The target was the crAss001_48 related protein from Paraburkholderia phosphatilytica.

Target sequence: MMSDYQARVIEEFEELSDRLVKLQAFITSSPVHAALPDDERTRLAAQCAAMTTYAYVLLERIKAFGGLAA

Starting nanobody, numbered sequentially along the chain: QVQLQESGGGLEQAGDSLRLSCAASGLTSRNFAIGWFRQAPGKEREFVAYIRWSDGITYYTNSVKGRFTISRDNAKNTVYLQMNSLKPEDTAVYYCARGAAALNAADENTQIYWGQGTQVTVSS

Predicted structure:
């Protein structure tokens, strides 16, 4: 049985993960990204790294709930 | 809630083939990867293969490349692992797992949904 708090953390992880996939695709594949100034591309890479770190933190919190791996 | 159910394990002779199935239910996002991990007796669980659901991109650990094929059936929400040219070192419990496509799906620590496992035994 999962609490409302735990459900919100899982939802946040899933939403963050979806946004992160879109950012990765933009960085990797978009001609708009390829045409950006160097410093903006650097900031987008930094944003991707920060979101990835946050996703891993949320993942560790979810694993600590003890119910999802079963 | 996501649930994963493996099937298709069994006892095989070296050189034979076997197909594992992972039936997934409760999938609400399109941005996930489903994969297989295996754990031999006395060893750490290791990555075998994954498939990204949205575009079908696959990745395999080196020891199974050319022998195993991961595939999906969108209508059945099922992932298959076709295991050809089996070797005794393929003996393990095989686990299906679901992770976010944005994270390293080959890393067991990024998976939050796991099946219960199916035994594959390959005799020489």
């Amino acid at each position: 049985m999962m609490s409302d708090y735990q459900a919100r953390v899982i939802e946040e992880f899933e939403e963050l993960s979806d946004r992160l996939v879109k950012l990765q695709a933009f960085i990797t594949s978009s001609p708009v990204h390829a045409a950006l100034p160097d410093d903006e591309r650097t900031r987008l890479a930094a944003q991707c790294a920060a979101m990835t770190t946050y996703a891993y933190v949320l993942l560790e919190r979810i694993k600590a709930f003890g119910g999802l791996a079963a | 809630q996501v649930q994963l159910q493996e099937s298709g394990g069994g006892l095989e002779q070296a050189g034979d083939s076997l197909r594992l199935s992972c039936a997934a239910s409760g999938l609400t996002s399109r941005n996930f990867a489903i994969g297989w991990f295996r754990q031999a007796p006395g060893k750490e669980r290791e990555f075998v293969a994954y498939i990204r659901w949205s575009d079908g991109i696959t990745y395999y650990t080196n020891s199974v490349k050319g022998r195993f094929t991961i595939s999906r059936d969108n209508a059945k929400n099922t992932v298959y692992l076709q295991m050809n040219s089996l070797k005794p070192e393929d003996t393990a419990v095989y686990y299906c797992a679901r992770g976010a496509a944005a994270l390293n799906a080959a890393d067991e620590n990024t998976q939050i949904y796991w099946g219960q496992g199916t035994q594959v035994t390959v005799s020489s």

Every statement about binding here rests on prediction, with structures and outcomes alike computed rather than measured.

The first mutant combined A100G and T110M in the nanobody's CDR3, where A100 rested against target F13 and T110 against target L59. Computed binding went down, and the starting design remained the incumbent. The mutant could not be placed reliably on the target. Glycine may have loosened the loop, or methionine may have crowded its site.

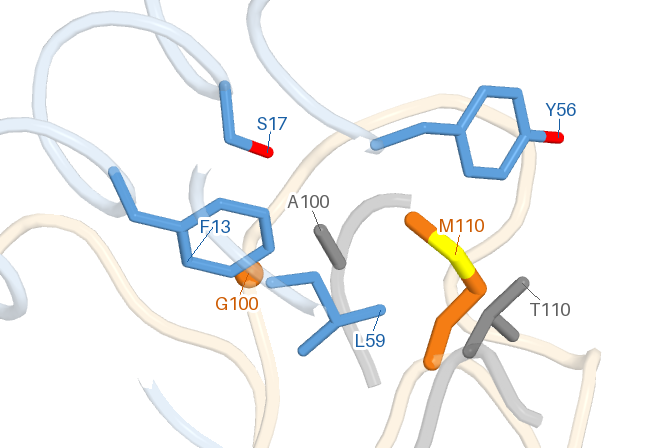
Binder mutations A100G and T110M near target F13, S17, Y56 and L59, with old side chains gray, new ones orange and target residues blue. Throughout, dashed lines are the polar contacts of just the one model drawn; only those that persist from model to model count as bonds in the text.

A100Y, L103F and I112L altered three hydrophobic contacts in CDR3: A100 had touched target F13, L103 target F13 and Y56, and I112 target I62. Computed binding was essentially unchanged, so the incumbent stayed. Y100 added packing and a hydrogen bond with target E14, F103 reached target A55, and L112 lay against target F13, L59, I62 and K63. The wider contact brought no net benefit, perhaps because gains and costs cancelled.

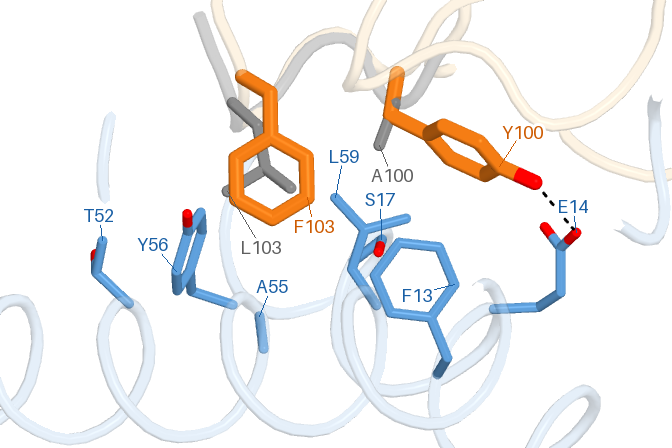
Binder mutations L103F and A100Y beside target F13, E14, A55 and Y56.

In CDR1, N31R replaced an asparagine that hydrogen-bonded to target D18 and lay against both D18 and V21. The mutation was predicted to diminish binding and was dropped. No dependable model of the complex emerged. Although arginine might seem a natural partner for an aspartate, its charge may have been unwelcome so near target K22.

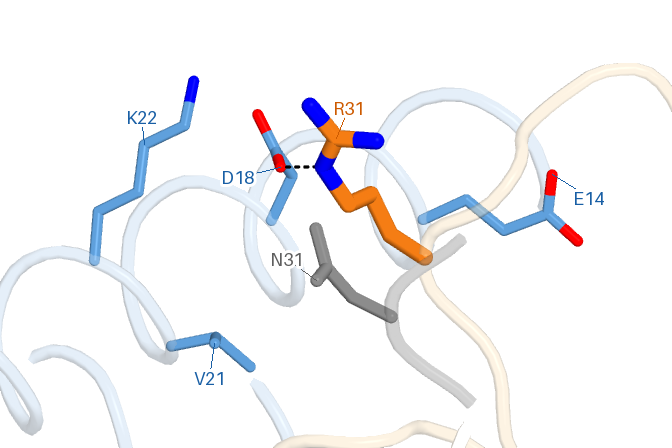
Binder mutation N31R with target E14, D18, V21 and K22.

Next, A100Y was paired with Q111Y. Binder A100 touched only target F13, and Q111, also in CDR3, had no lasting contact. Computed binding went up, and this mutant became the incumbent. Y100 lay across target F13 and E14 and hydrogen-bonded to the glutamate, while Y111 found no steady partner and binder N31 lost its packing against target D18. Y100 was the likelier contributor, since tyrosine offers a ring to an aromatic neighbor and a hydroxyl to a carboxylate, but the pair did not isolate its effect.

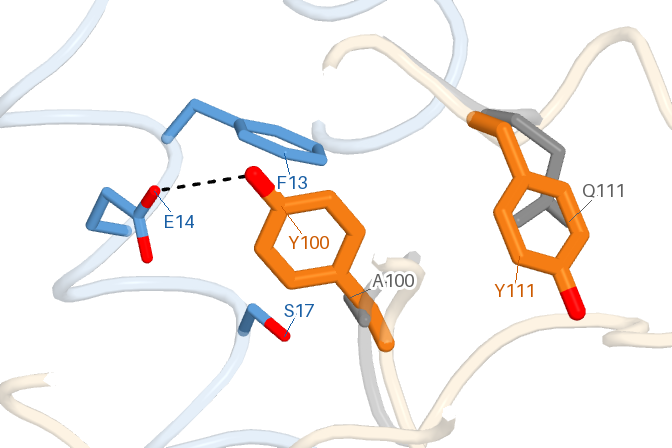
Binder mutations A100Y and Q111Y, shown with target F13, E14 and S17.

N104E and Y113K placed charges at the margins of the CDR3 contact, where N104 grazed target Y56 and Y113 grazed target I10 and E14. Together they were predicted to diminish binding, and neither was kept. E104 remained marginal, and K113 made no stable contact. Binder N31 regained its packing against target D18, but binder I112 lost its hold on target F13 and I62, suggesting that peripheral changes had disturbed the hydrophobic center.

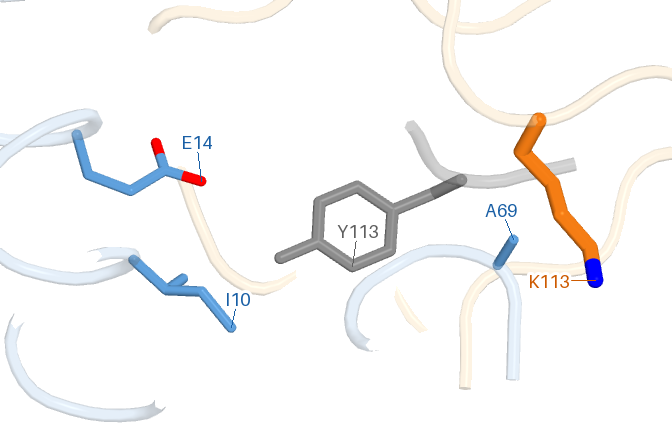
Binder mutation Y113K near target I10, E14 and A69.

I112L was then made alone, at a CDR3 position that now touched target F13, L59 and I62. It was predicted to boost binding and passed into the incumbent. Leucine met the same residues, and a backbone hydrogen bond appeared between binder N104 and target Y56. Moving the side chain's branch point outward probably let the loop settle more comfortably. In hindsight, L103F may have offset useful changes in the second mutant, though that mutant also lacked Q111Y.

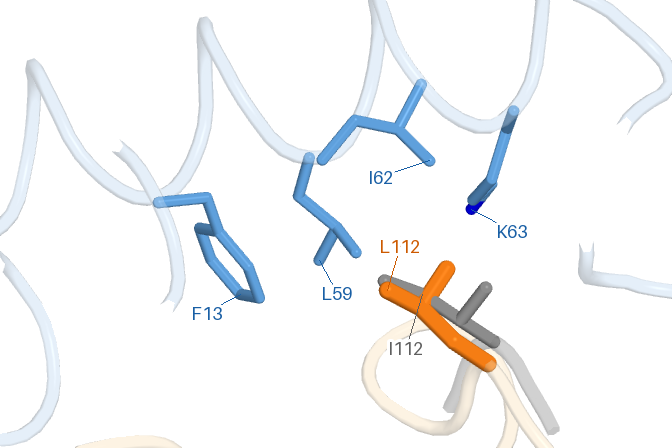
Binder mutation I112L among target F13, L59, I62 and K63.

Another CDR3 mutant carried A101V, L103Y and T110R. A101 had only brushed target V21 and Q24, whereas L103 sat against target F13 and Y56, and T110 against target Y56 and L59. Computed binding went down sharply, and the incumbent stood. With no credible bound arrangement to inspect, the cause was uncertain; added bulk and a charge beside a largely nonpolar patch were plausible burdens.

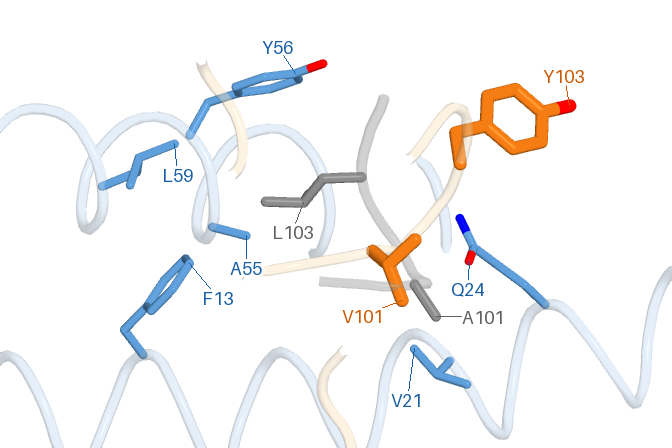
Binder mutations L103Y and A101V with target F13, V21, Q24 and Y56.

Y100A and L103M came together. Binder Y100 had contacted target F13, E14 and S17, with its hydrogen bond to E14, and L103 had contacted target F13 and Y56. The pair was predicted to diminish binding greatly and was discarded. A100 retained only target F13, and the backbone bond from binder N104 to target Y56 disappeared. These losses apparently outweighed new contacts from M103 to target A55 and A101 to target V21, as well as a salt bridge from binder R30 to target E15.

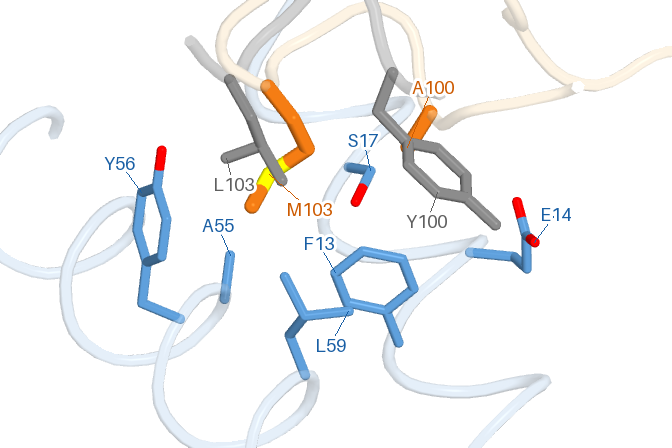
Binder mutations L103M and Y100A beside target F13, E14, A55 and Y56.

A101P and A105L changed two CDR3 alanines, the first lightly touching target V21 and Q24, the second without a steady partner. Computed binding went up, and both mutations were carried forward. The contacts stayed much as before and did not explain the gain. Proline restricts the backbone and might have favored the loop's bound shape, but its effect could not be separated from the leucine's.

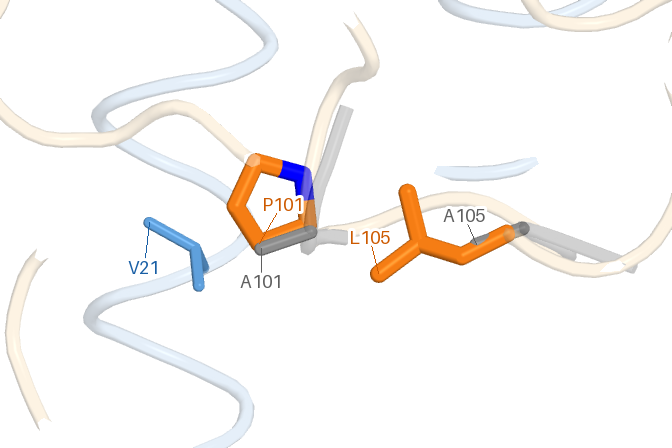
Binder mutations A101P and A105L, shown with target V21.

Y100A on its own removed the binder ring that lay against target F13 and E14, along with the hydrogen bond to E14. Computed binding went down steeply, so the tyrosine stayed. Alanine still touched target F13, but in CDR1, S29 lost its hydrogen bond to target D18 and N31 its contact with target V21. This single mutation established the tyrosine's importance in the predictions and suggested that it also helped seat the neighboring loop.

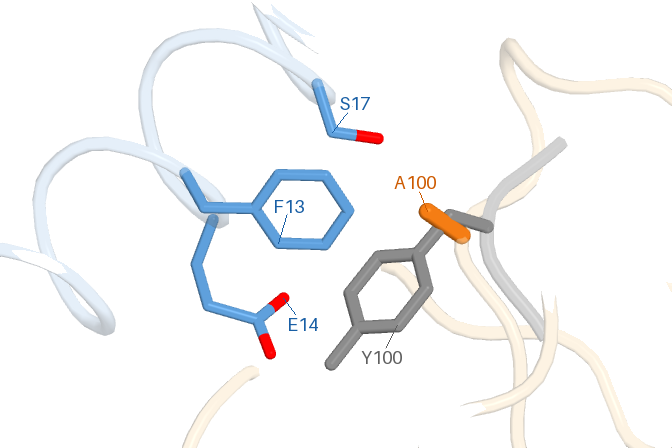
Binder mutation Y100A beside target F13, E14 and S17.

N31T, A102E and L103Y spanned both loops. N31 had touched target V21; A102 had nestled against target L20 and V21, with a backbone hydrogen bond to target Q24; and L103 had met target F13 and Y56. The combination was predicted to diminish binding markedly and was set aside. Yet new hydrogen bonds formed, from T31 to target D18, E102 to target S17, and Y103 to the backbone of target A55 and Y56. The bond to target Q24 vanished, as did the packing of binder residues 103 and 110 against target Y56. Polar groups shed water on entering an interface, and the new bonds may not have repaid that cost.

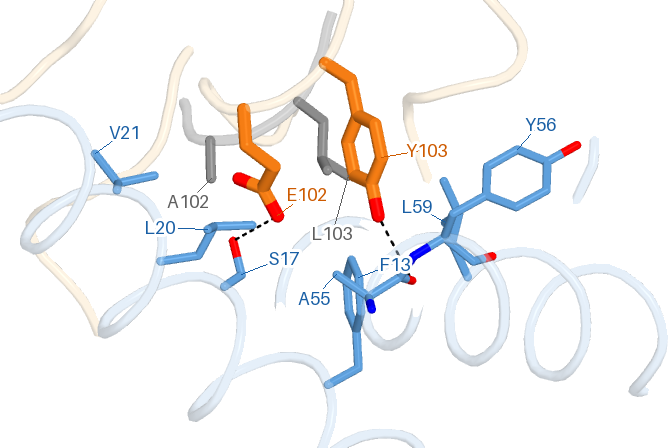
Binder mutations A102E and L103Y among target F13, S17, L20, V21, A55 and Y56.

R98F, T110P and Y113N followed in CDR3. In the incumbent, R98 only skimmed target E14, T110 leaned on target Y56 and L59, and Y113 lightly met target I10, E14, L68 and A69. Computed binding went far down, and all three were rejected. The complex had no trustworthy geometry. Losing a positive charge near target E14, or forcing a proline into this part of the loop, could each have contributed.

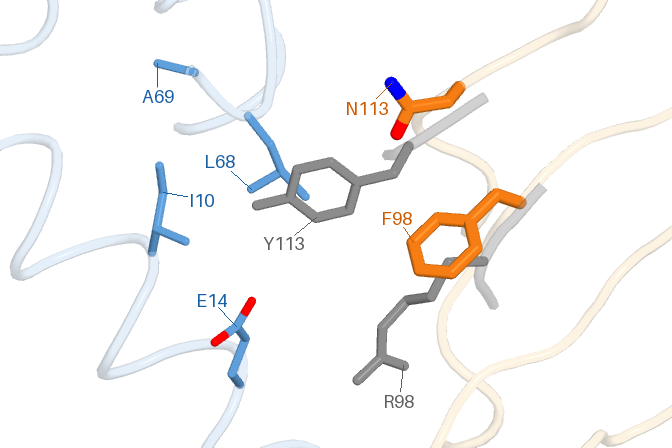
Binder mutations Y113N and R98F near target I10, E14, L68 and A69.

T28H, L103A and L112G changed a CDR1 residue at the fringe of target E14 and two CDR3 leucines. Both leucines touched target F13, with L103 also covering target Y56 and L112 target L59 and I62. The changes were predicted to diminish binding severely, leaving the incumbent in place. No convincing placement was found, most plausibly because trimming both leucines removed much of the binder's nonpolar contact surface.

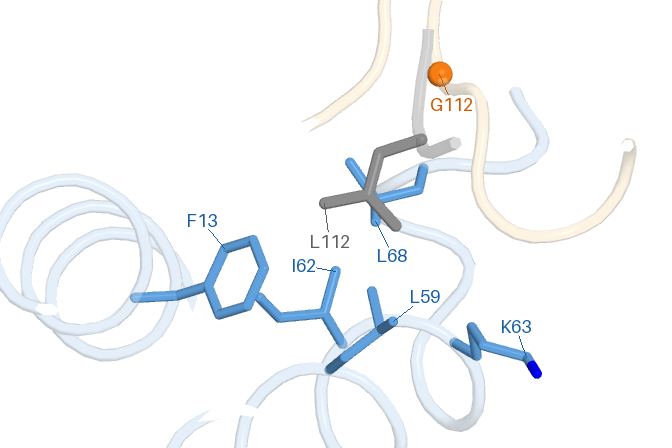
Binder mutation L112G with target F13, L59, I62, K63 and L68.

Another mutant joined T28I, N31Y and Y113S. Binder N31 rested on target V21, while T28 and Y113 made only glancing contacts, both including target E14. Computed binding went up, giving a new incumbent. Y31 spread over target D18, V21 and K22 and made a backbone hydrogen bond to D18. Binder R30 gained packing against target E14 and a salt bridge to target D18, as binder S29 gave up its bond to that aspartate. I28 had no steady contact and S113 merely brushed target L68, so the rearrangement around Y31 seemed the likeliest explanation, though no mutation was isolated.

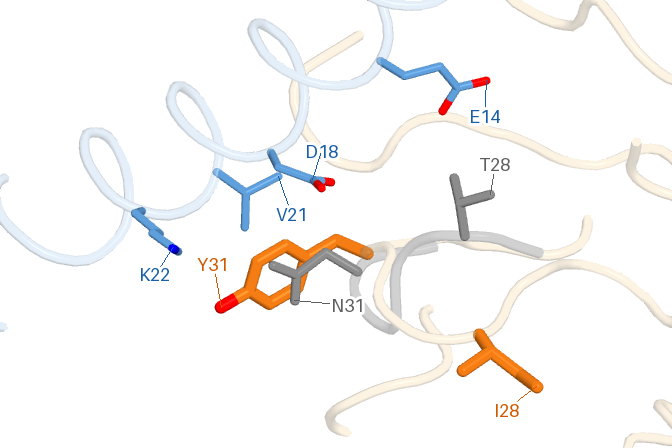
Binder mutations N31Y and T28I near target E14, D18, V21 and K22.

Y100H and P101T replaced the binder tyrosine on target F13 and E14 and the proline that now pressed against target V21. Computed binding went down by a wide margin, and the incumbent held. H100 touched target F13 and S17 and hydrogen-bonded to target D18 instead of E14, while T101 scarcely reached target V21. Binder R30 lost its contacts with target E14 and D18, and Y31 its backbone bond. The histidine may have competed with CDR1 for the aspartate.

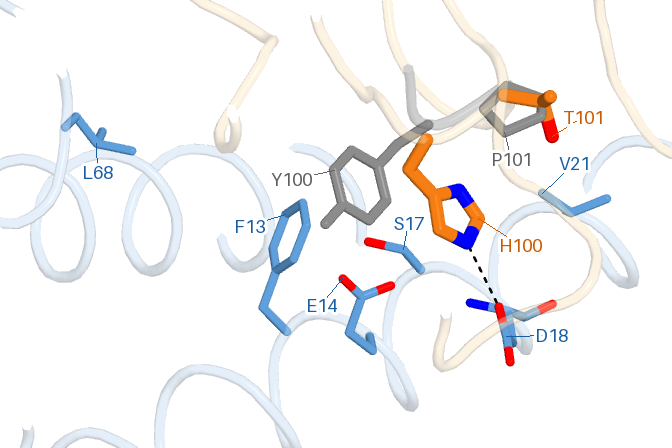
Binder mutations Y100H and P101T with target F13, E14, S17, D18 and V21.

Y31S and A102G shortened two binder side chains, the first lying over target D18, V21 and K22, the second against target L20 and V21. They were predicted to diminish binding and were not retained. S31 hydrogen-bonded to target D18, G102 kept the backbone bond to target Q24, and binder Y100 gained contact with target S17. Both mutated positions lost their packing, however, which suggested that hydrogen bonds could not replace nonpolar cover around target V21.

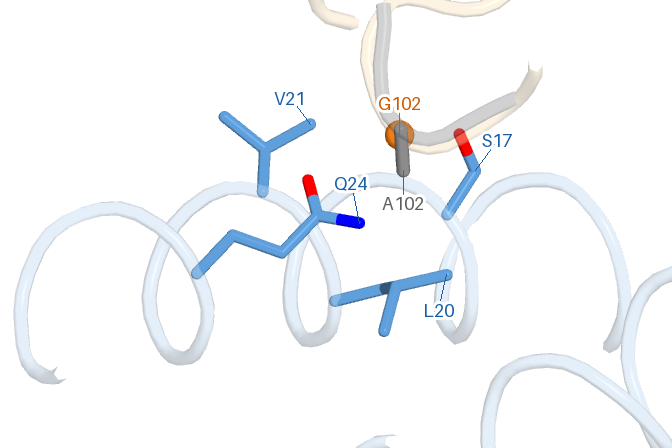
Binder mutation A102G beside target S17, L20, V21 and Q24.

L103E and L112I revisited the CDR3 leucines, with L103 on target F13 and Y56, and L112 now contacting target F13, L59, I62, K63 and L68. Computed binding went down heavily, and both leucines were kept. The mutant had no well-defined position on the target. Isoleucine had already been less favorable at 112, and a carboxylate against two aromatic rings probably added a substantial penalty.

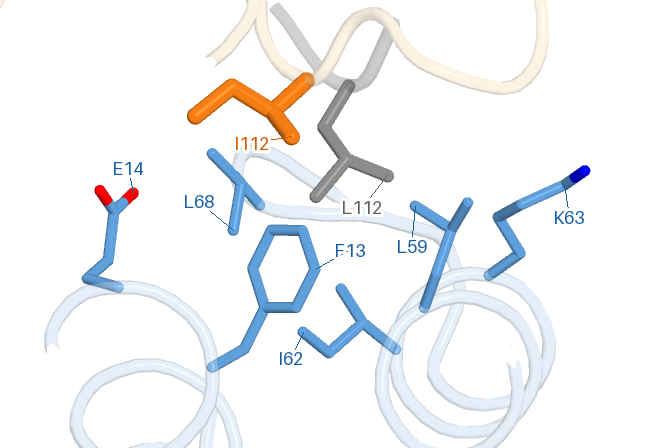
Binder mutation L112I, with the mutant laid onto the earlier design's pose, among target F13, L59, I62, K63 and L68.

Y100N and P101L again exchanged the binder tyrosine that engaged target F13 and E14 and the proline on target V21. This pair was predicted to diminish binding strongly and was dropped. L101 preserved the contact with target V21, but N100 offered only a hydrogen bond to target S17. As in the histidine mutant, binder R30 lost its packing and salt bridge and Y31 its backbone bond, consistent with Y100 supporting CDR1.

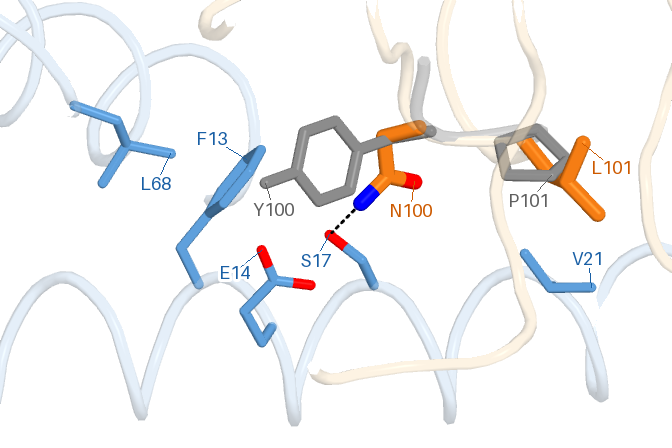
Binder mutations Y100N and P101L near target F13, E14, S17 and V21.

Y100F and T110R removed the hydroxyl from the binder tyrosine bonded to target E14 and put a long, charged side chain where threonine had met target Y56 and L59. Computed binding went down drastically, and the incumbent was unchanged. No reliable complex was obtained. The missing hydroxyl might have mattered, but T110R had also appeared in an earlier mutant that could not be placed, so either mutation could have been responsible.

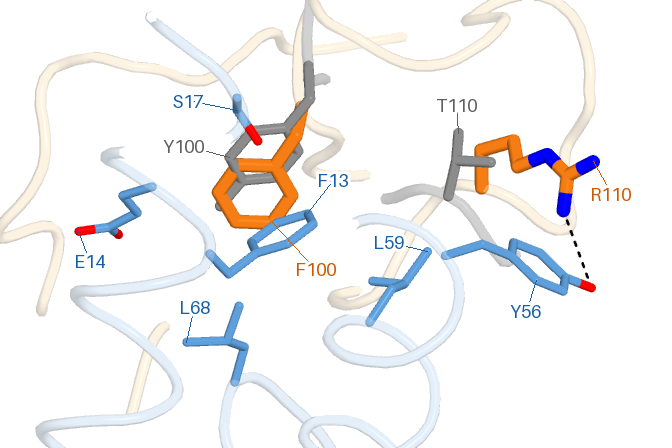
Binder mutations Y100F and T110R with target F13, E14, Y56 and L59.

The best design overall carried T28I, N31Y, A100Y, A101P, A105L, Q111Y, I112L and Y113S. Together these were predicted to boost binding greatly over the starting nanobody, and the interface was modelled with confidence.

Final sequence: QVQLQESGGGLEQAGDSLRLSCAASGLISRYFAIGWFRQAPGKEREFVAYIRWSDGITYYTNSVKGRFTISRDNAKNTVYLQMNSLKPEDTAVYYCARGYPALNLADENTYLSWGQGTQVTVSS

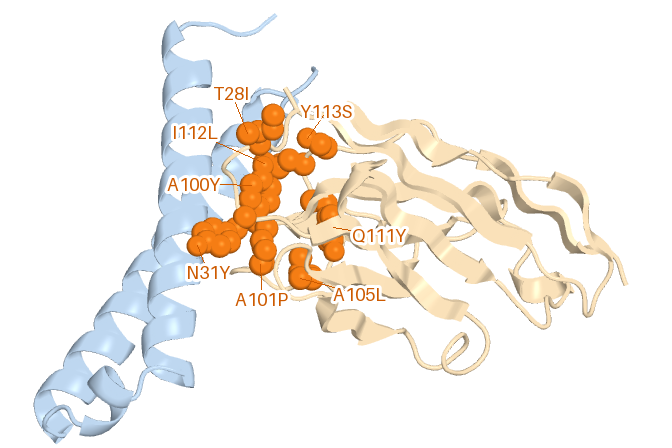
The whole final complex, with the target pale blue, the binder pale orange and side chains that differ from the start as orange spheres.

The predictions favored a binder that covered the target's nonpolar helical surface with CDR3 and engaged the acidic residues beside it. The clearest preference was for tyrosine at binder position 100, against target F13 and hydrogen-bonded to target E14. Leucine was preferred to isoleucine at 112, against target F13, L59 and I62. Leucine at 103 and threonine at 110 completed the cover over target F13, Y56 and L59, and no mutant that changed either improved computed binding. Around target V21, the favored combination was tyrosine at 31, proline at 101 and a small nonpolar alanine at 102, although none of these was tested alone. Binder R30 and R98 supplied salt bridges to target D18 and E14, respectively, and binder A102, N104 and N109 made backbone hydrogen bonds to target Q24, Y56 and K63.

The predictions disfavored alanine at binder position 100 and arginine at 31. On the less direct evidence of combined mutations, they also disfavored other replacements for Y100, charged or bulky polar groups at 102, 103 and 110, and shortening of the two interface leucines. Extra hydrogen bonds were a poor exchange when they came at the expense of close nonpolar packing.